The target is a polynucleotide kinase from Cytophagales, possibly a single domain of it.

Target sequence: MKTASYPIIFLDIDGVLCTQNQWKADVIAEDGYSEFNAKCIENLNRLIEQTKAKVILTSSRRINKTVDEFGAILKRRGFHGQIVGKINEKTELDSSSRSEEIVGWLERNGVPDKYVILDDDTRLAQLGESYLPHWVRTIYHRGLDEEALQRALQILND

Starting minibinder: NNFNLEDEEDDDLELMANDLEDEDLEELMEYAEEQWRYIRRVRGGSPRIARAMRIIRRVLRRR

A model of the two together, with the target as the first chain:
């Protein structure tokens, strides 16, 4: 009995909640951190409200920020869910791929009965047959839009 | 800035370009031209950047 009793959202930020133009610096909100896409935040709240899922942060933005610190950033932008951890506790990025990090978490913690991966990185095609059906590939500039939300709901309600 | 036009797949780039507002699409084109001039100077050019520019220009023409 090592698996979570609630659905898990493996949540990236860039290309999921932050959809600003990649060729220039982010527009910064009043708290000194990047503005996020309000519609994507709303859709994340809708996903969580309907499924009771909880969040594991996968984003490189997790580096050197606690769950509470990043949680506060998200709450100021309208997030109502719960972050229960980060994909790992690394203090710097290394050569590990996002796929390796996610598979590593699943190996350490067990595969939850229900989970979804929200990420725009096409290299996640390397996840392998068992895990690929749980990936909702977002389109960077759209993020967690209505289409991605419906795919995530379908996965978590399966 | 980790955005790299040489790594963008054609379909993904076209989708993004079609979704961008006119002002943002013009900025993307300017960025692509800057990358093209740089790569031409240091590497003699890039077929992938040239293709990216053709895609962006095609979308611009349709506006």
């Amino acid at each position: 009995m090592k698996t979570a009793s609630y659905p898990i959202i493996f949540l990236d930020i860039d290309g999921v909640l932050c959809t600003q133009n990649q060729w220039k610096a982010d527009v910064i909100a009043e708290d000194g951190y990047s503005e996020f896409n309000a519609k994507c935040i709303e859709n994340l709240n809708r996903l969580i409200e309907q499924t009771k899922a909880k969040v594991i942060l996968t984003s490189s933005r997790r580096i050197n920020k606690t769950v509470d610190e990043f949680g506060a950033i998200l709450k100021r932008r309208g997030f109502h869910g719960q972050i229960v951890g980060k994909i790992n506790e690394k203090t710097e990025l290394d050569s590990s791929s996002r796929s390796e990090e996610i598979v590593g978490w699943l190996e350490r913690n067990g595969v939850p009965d229900k989970y979804v991966i929200l990420d725009d990185d096409t290299r996640l095609a390397q996840l392998g047959e068992s895990y690929l059906p749980h990936w909702v590939r977002t389109i960077y500039h759209r993020g967690l839009d209505e289409e991605a939300l419906q795919r995530a709901l379908q996965i978590l309600n399966d | 800035n980790n955005f790299n036009l040489e790594d963008e797949e054609d379909d993904d780039l076209e989708l993004m370009a079609n979704d961008l507002e006119d002002e943002d699409l013009e900025e993307l084109m300017e960025y692509a031209e800057e990358q093209w001039r740089y790569i031409r100077r240091v590497r003699g050019g890039s077929p992938r950047i040239a293709r990216a520019m053709r895609i962006i220009r095609r979308v611009l023409r349709r506006r």

Every structure and outcome here comes from computer prediction, not from measurement.

## Step 1: D12E/L15E/A17V

In the binder's first helix, D12 forms a salt bridge with target R137, L15 rests against target I139, H141 and R142, and A17 has no steady contact. How does D12E/L15E/A17V compare with the reference, the best design so far?

It is predicted to bind worse, so the starting design remains the reference. No reliable pose emerges. Putting a charge beside I139 may be costly, but the edits cannot be separated.

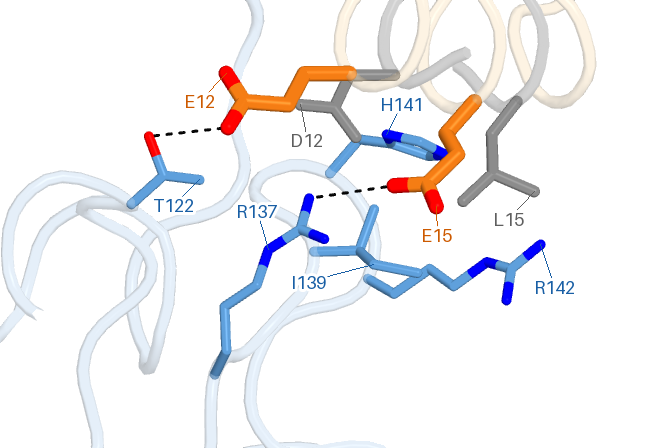
Binder edits L15E and D12E near target T122, R137, I139, H141 and R142, with old side chains gray, new ones orange and target residues blue. Only one of the repeated predictions is pictured each time, with dashes for its possible hydrogen bonds; the description keeps to bonds found in a majority of the models.

## Step 2: D19E

Binder D19, in the first helix, touches and hydrogen-bonds to target H141 and pairs with R142. What does the extra length of D19E do?

Predicted binding is about the same, and the reference stays. E19 keeps all these contacts, suggesting that either acid can reach.

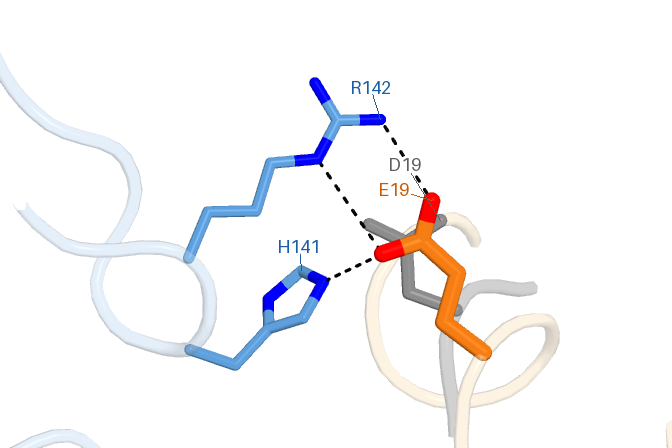
D19E with target H141 and R142.

## Step 3: D19W/D24V

Binder D19 engages target H141 and R142, while D24, in the second helix, hydrogen-bonds to target N21. Can the hydrophobic replacements of D19W/D24V serve?

The variant is predicted to bind worse and is dropped. Its pose is uncertain. Tryptophan cannot form a salt bridge, nor valine a side-chain hydrogen bond, and either loss could matter.

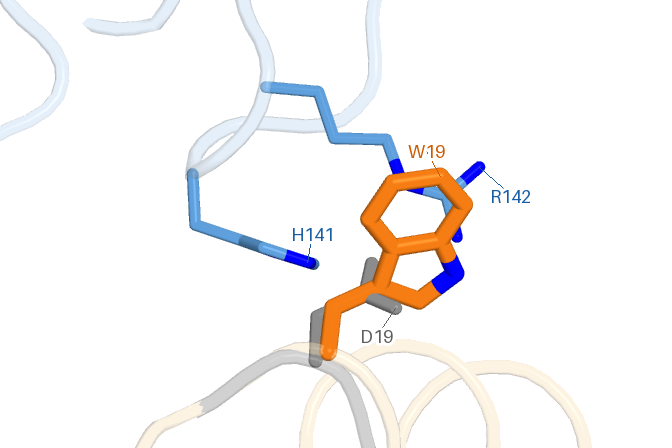
D19W laid onto the earlier pose, with target H141 and R142.

## Step 4: N1S

At the binder's tip, N1 grazes target Q22. Does the smaller serine of N1S matter?

The prediction hardly moves, and the edit is not kept. S1 brushes target D14, Q22 and Y140, probably too lightly to count.

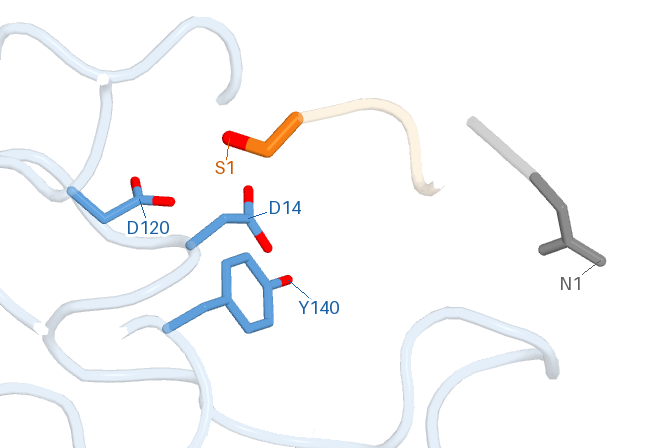
N1S with target D14, D120 and Y140, the old binder laid onto the new pose.

## Step 5: E8Y

E8, in the binder's opening loop, has no steady target contact. What happens when E8Y puts a ring there?

The design is predicted to bind better and becomes the reference. Y8 lightly touches target Q22 and Y140. Added reach or lost charge may help, though such faint contacts explain little.

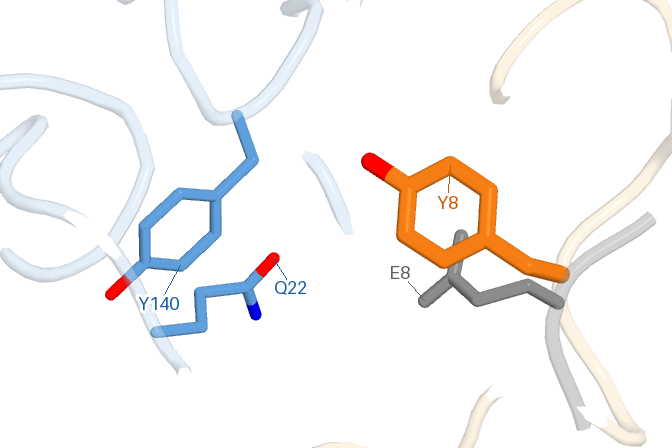
E8Y with target Q22 and Y140.

## Step 6: Y8L

Binder Y8 only skims target Q22 and Y140. Does Y8L, which removes the ring, make a difference?

Predicted binding is essentially unchanged, and Y8 stays. L8 makes no steady contact, so the earlier gain may owe more to removing glutamate than to adding tyrosine.

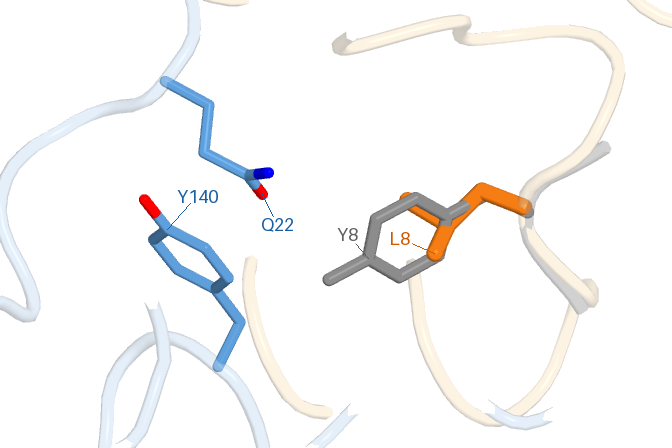
Y8L with target Q22 and Y140.

## Step 7: L20R

L20, in the loop between the binder's first two helices, lies against target W23. Can the long arginine of L20R do the same job?

This edit is predicted to bind far worse and is discarded. No dependable pose remains. The indole of W23 probably needs a nonpolar neighbor here, and burying a charge is costly.

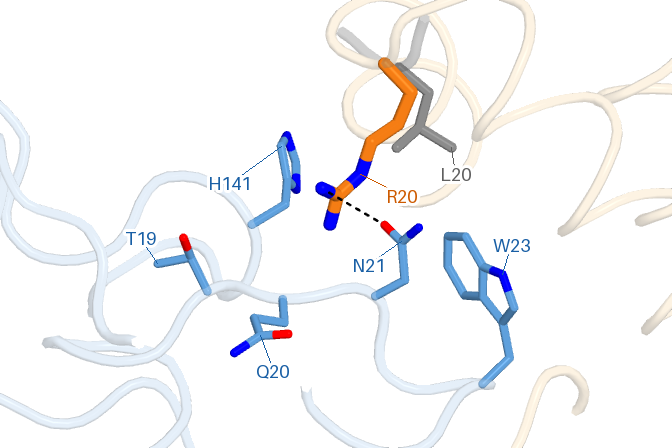
L20R with target T19, Q20, N21, W23 and H141.

## Step 8: N1S/E9H

In the binder's opening loop, N1 now grazes target D14, and E9 has no steady partner. What comes of N1S/E9H?

The pair is predicted to bind better and forms the new reference. S1 still grazes D14 and H9 has no steady contact, so the contacts do not explain the gain. N1S was neutral earlier, which hints at E9H, but that edit is not tested alone.

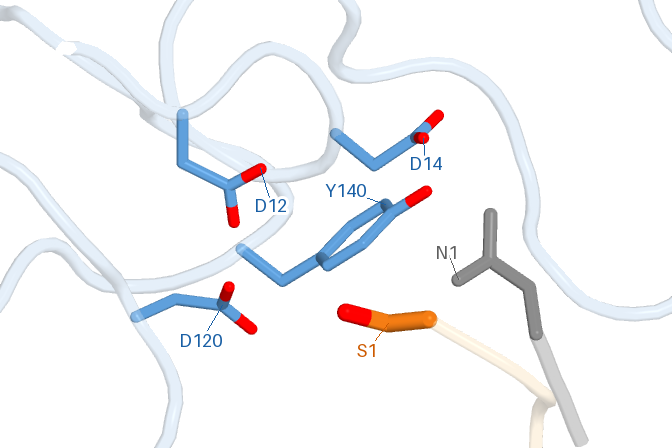
N1S with target D12, D14, D120 and Y140.

## Step 9: D24E/E27Q/L28F

Along the binder's second helix, D24 hydrogen-bonds to target N21, E27 pairs with K24, and L28 leans on W23. How does D24E/E27Q/L28F fare?

Predicted binding is much worse, and the reference holds. The binder has no trustworthy placement. A longer acid, a lost salt bridge or a bulkier ring could each upset the fit.

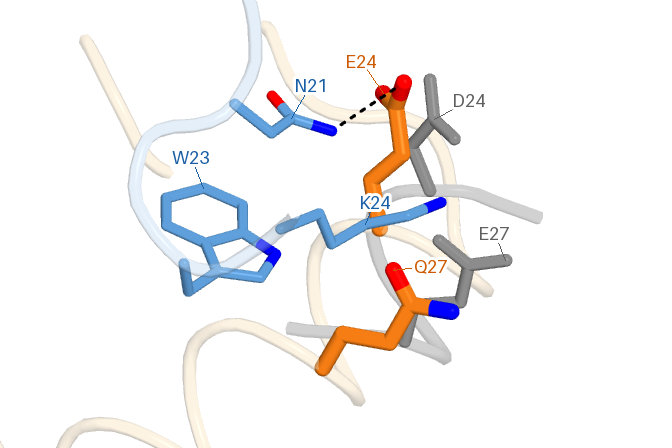
D24E and E27Q with target N21, W23 and K24.

## Step 10: F3I/D19I

Binder F3, in the opening loop, sits against target Q22 and W23, and D19 bonds with target H141 and R142. Does isoleucine suit these sites in F3I/D19I?

The variant is predicted to bind far worse and is set aside. It finds no clear pose. Losing the acid at 19 may hurt, as in step 3, but so may losing the flat ring at 3.

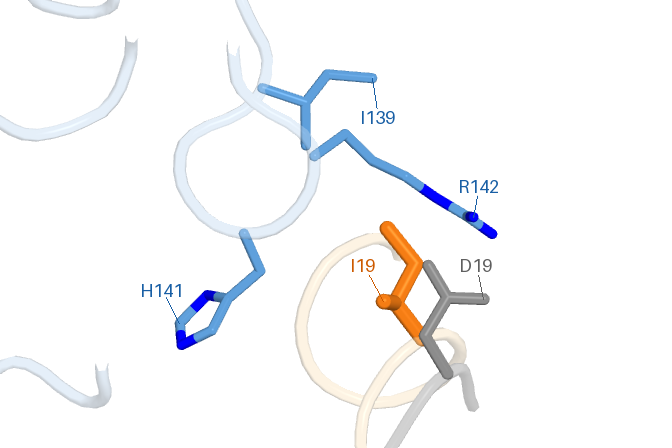
D19I with target I139, H141 and R142.

## Step 11: Y31K

Y31, in the binder's second helix, presses against target W23. Can lysine stand in for it in Y31K?

The edit is predicted to bind worse, so Y31 stays. K31 still touches W23, but its thin, flexible chain probably covers the indole less well than a ring.

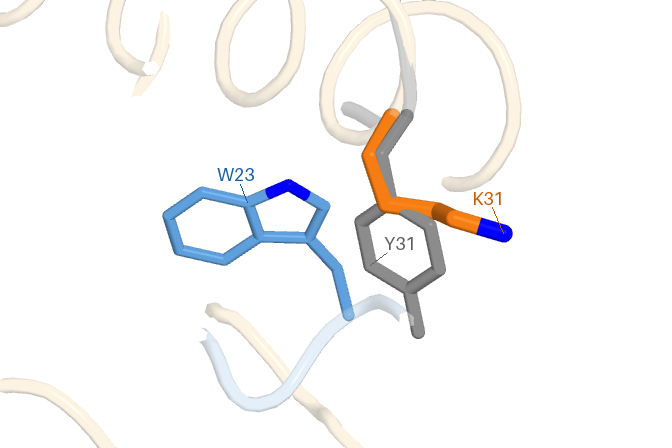
Y31K with target W23.

## Step 12: S1N/D12E

Binder S1 brushes target D14, and binder D12 pairs with target R137. What follows when S1N/D12E restores the original tip and lengthens the acid?

The design is predicted to bind much worse and is not kept. Its pose is unresolved. Earlier references tolerated N1, so the salt bridge may depend on aspartate's length, though D12E is never tested alone.

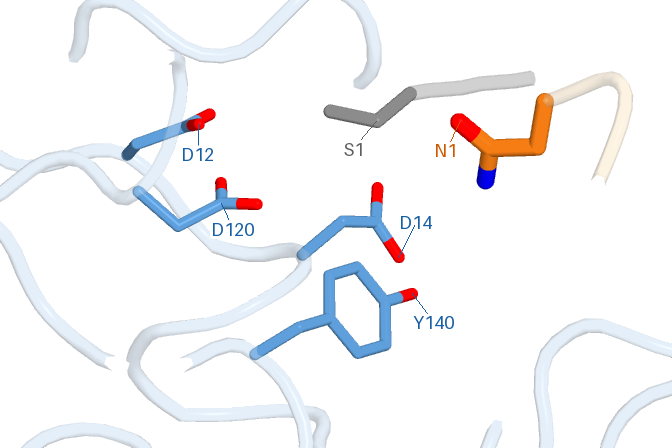
S1N with target D12, D14, D120 and Y140.

## Step 13: F3W/L15F/L20M

Binder F3 meets target Q22 and W23, L15 meets I139, H141 and R142, and L20 meets W23. All three stay hydrophobic in F3W/L15F/L20M, but is that enough?

Predicted binding is far worse, leaving the reference in place. No convincing pose appears. Shape probably matters as well as hydrophobicity, though no single edit can be blamed.

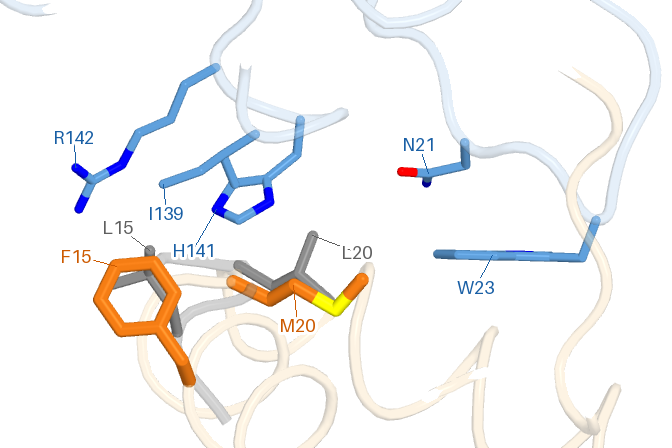
L15F and L20M with target N21, W23, I139, H141 and R142.

## Step 14: N2F/L15E/M16F

Binder N2 has no steady contact, L15 covers target I139, H141 and R142, and its helix neighbor M16 touches both W23 and H141. What does N2F/L15E/M16F bring?

It is predicted to bind far worse and is dropped. The binder cannot be placed reliably. Charge at 15 or a rigid ring in place of flexible methionine may disrupt the packing.

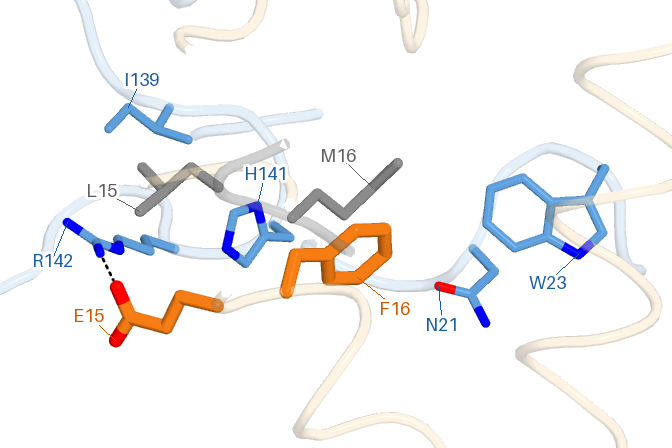
M16F and L15E with target N21, W23, I139, H141 and R142.

## Step 15: D11E/D19E/I55R

Binder D11, in the first helix, and I55, in the third, lack steady contacts, while D19 engages target H141 and R142. Where does D11E/D19E/I55R lead?

The trio is predicted to bind better and takes over as the reference. E19 keeps those contacts, E11 and R55 make no steady ones, and binder D12 now also touches target I139. D19E alone was neutral, so the other edits or the combination may subtly adjust the fit.

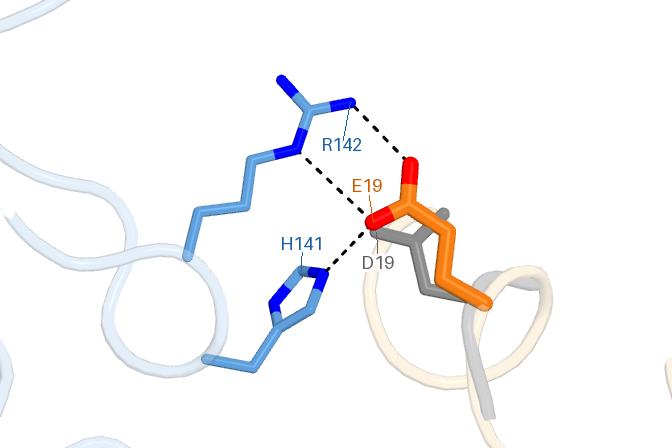
D19E with target H141 and R142.

## Step 16: L15Q/D24E/Y31A

Binder L15 lies on target I139, H141 and R142, D24 bonds to N21, and Y31 covers W23. How does the interface take L15Q/D24E/Y31A?

The prediction is for much worse binding, and the reference stands. No firm pose results. Nonpolar packing is probably lost at two sites, and the longer acid may contribute.

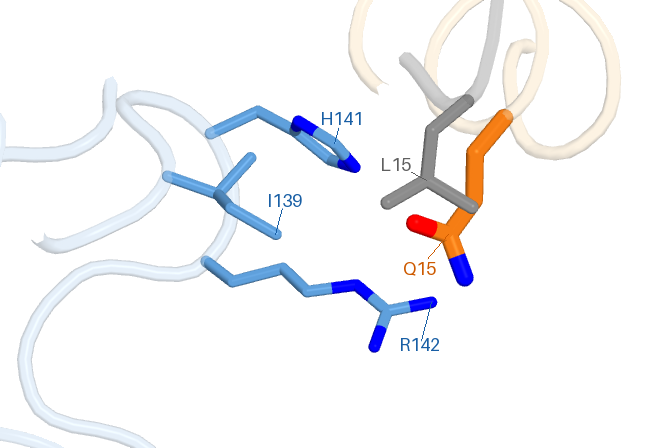
L15Q with target I139, H141 and R142.

## Step 17: F3Y/H9F/L28K

Binder F3 contacts target Q22 and W23, H9 now rests on T122, and L28 adjoins W23. What is the effect of F3Y/H9F/L28K?

This variant is predicted to bind far worse and is discarded. Its placement is uncertain. New polar groups near W23 are a plausible cause, although H9F cannot be excluded.

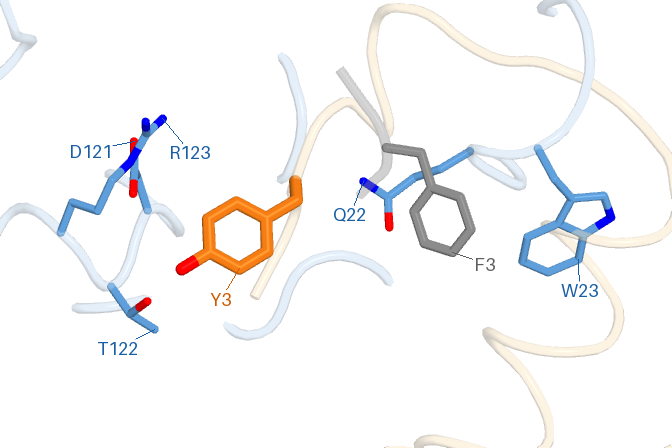
F3Y laid onto the earlier pose, with target Q22, W23, D121, T122 and R123.

## Step 18: I49L

I49, in the binder's third helix, has no steady target contact. Can I49L matter from there?

The edit is predicted to bind better and becomes the reference. L49 has no steady contact either, so any effect is presumably indirect, perhaps through leucine's greater preference for helices.

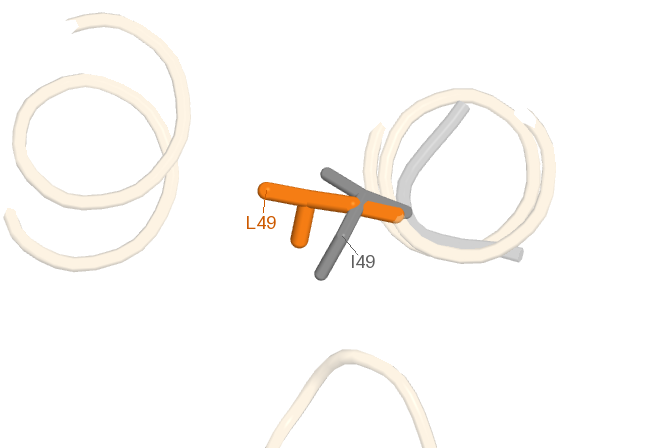
I49L, with no target residue close enough to be drawn.

## What the target wants

The best design carries N1S/E8Y/E9H/D11E/D19E/I49L/I55R. It has a confidently modelled interface and is predicted to bind far better than the start.

Final sequence: SNFNLEDYHDEDLELMANELEDEDLEELMEYAEEQWRYIRRVRGGSPRLARAMRRIRRVLRRR

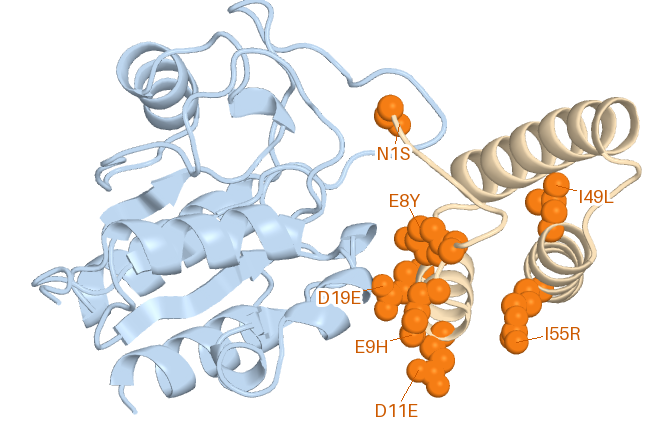
The whole final complex, with the target pale blue, the binder pale orange and side chains that differ from the start as orange spheres.

The predictions favor surrounding target W23 with nonpolar and aromatic side chains: binder F3, M16, L20, L28 and Y31. Single edits argue against a positive charge at 20 or 31. They also favor keeping binder L15 against target I139, H141 and R142, although it is only ever changed alongside other residues.

Binder acids supply the main polar contacts: D12 with target R137, D19 or E19 with H141 and R142, D24 with N21, and E27 with K24. Position 19 accepts either length, whereas every variant lengthening 12 or 24 is predicted to bind worse, always with other edits present.

The predicted gains come from the periphery. Uncharged residues appear to suit the opening loop, where binder Y8 ends up hydrogen-bonded to target Q22 and H9 rests on T122, and the third helix can help without steady contact. The predictions favor refining such edges while avoiding added charge or bulk in the nonpolar core.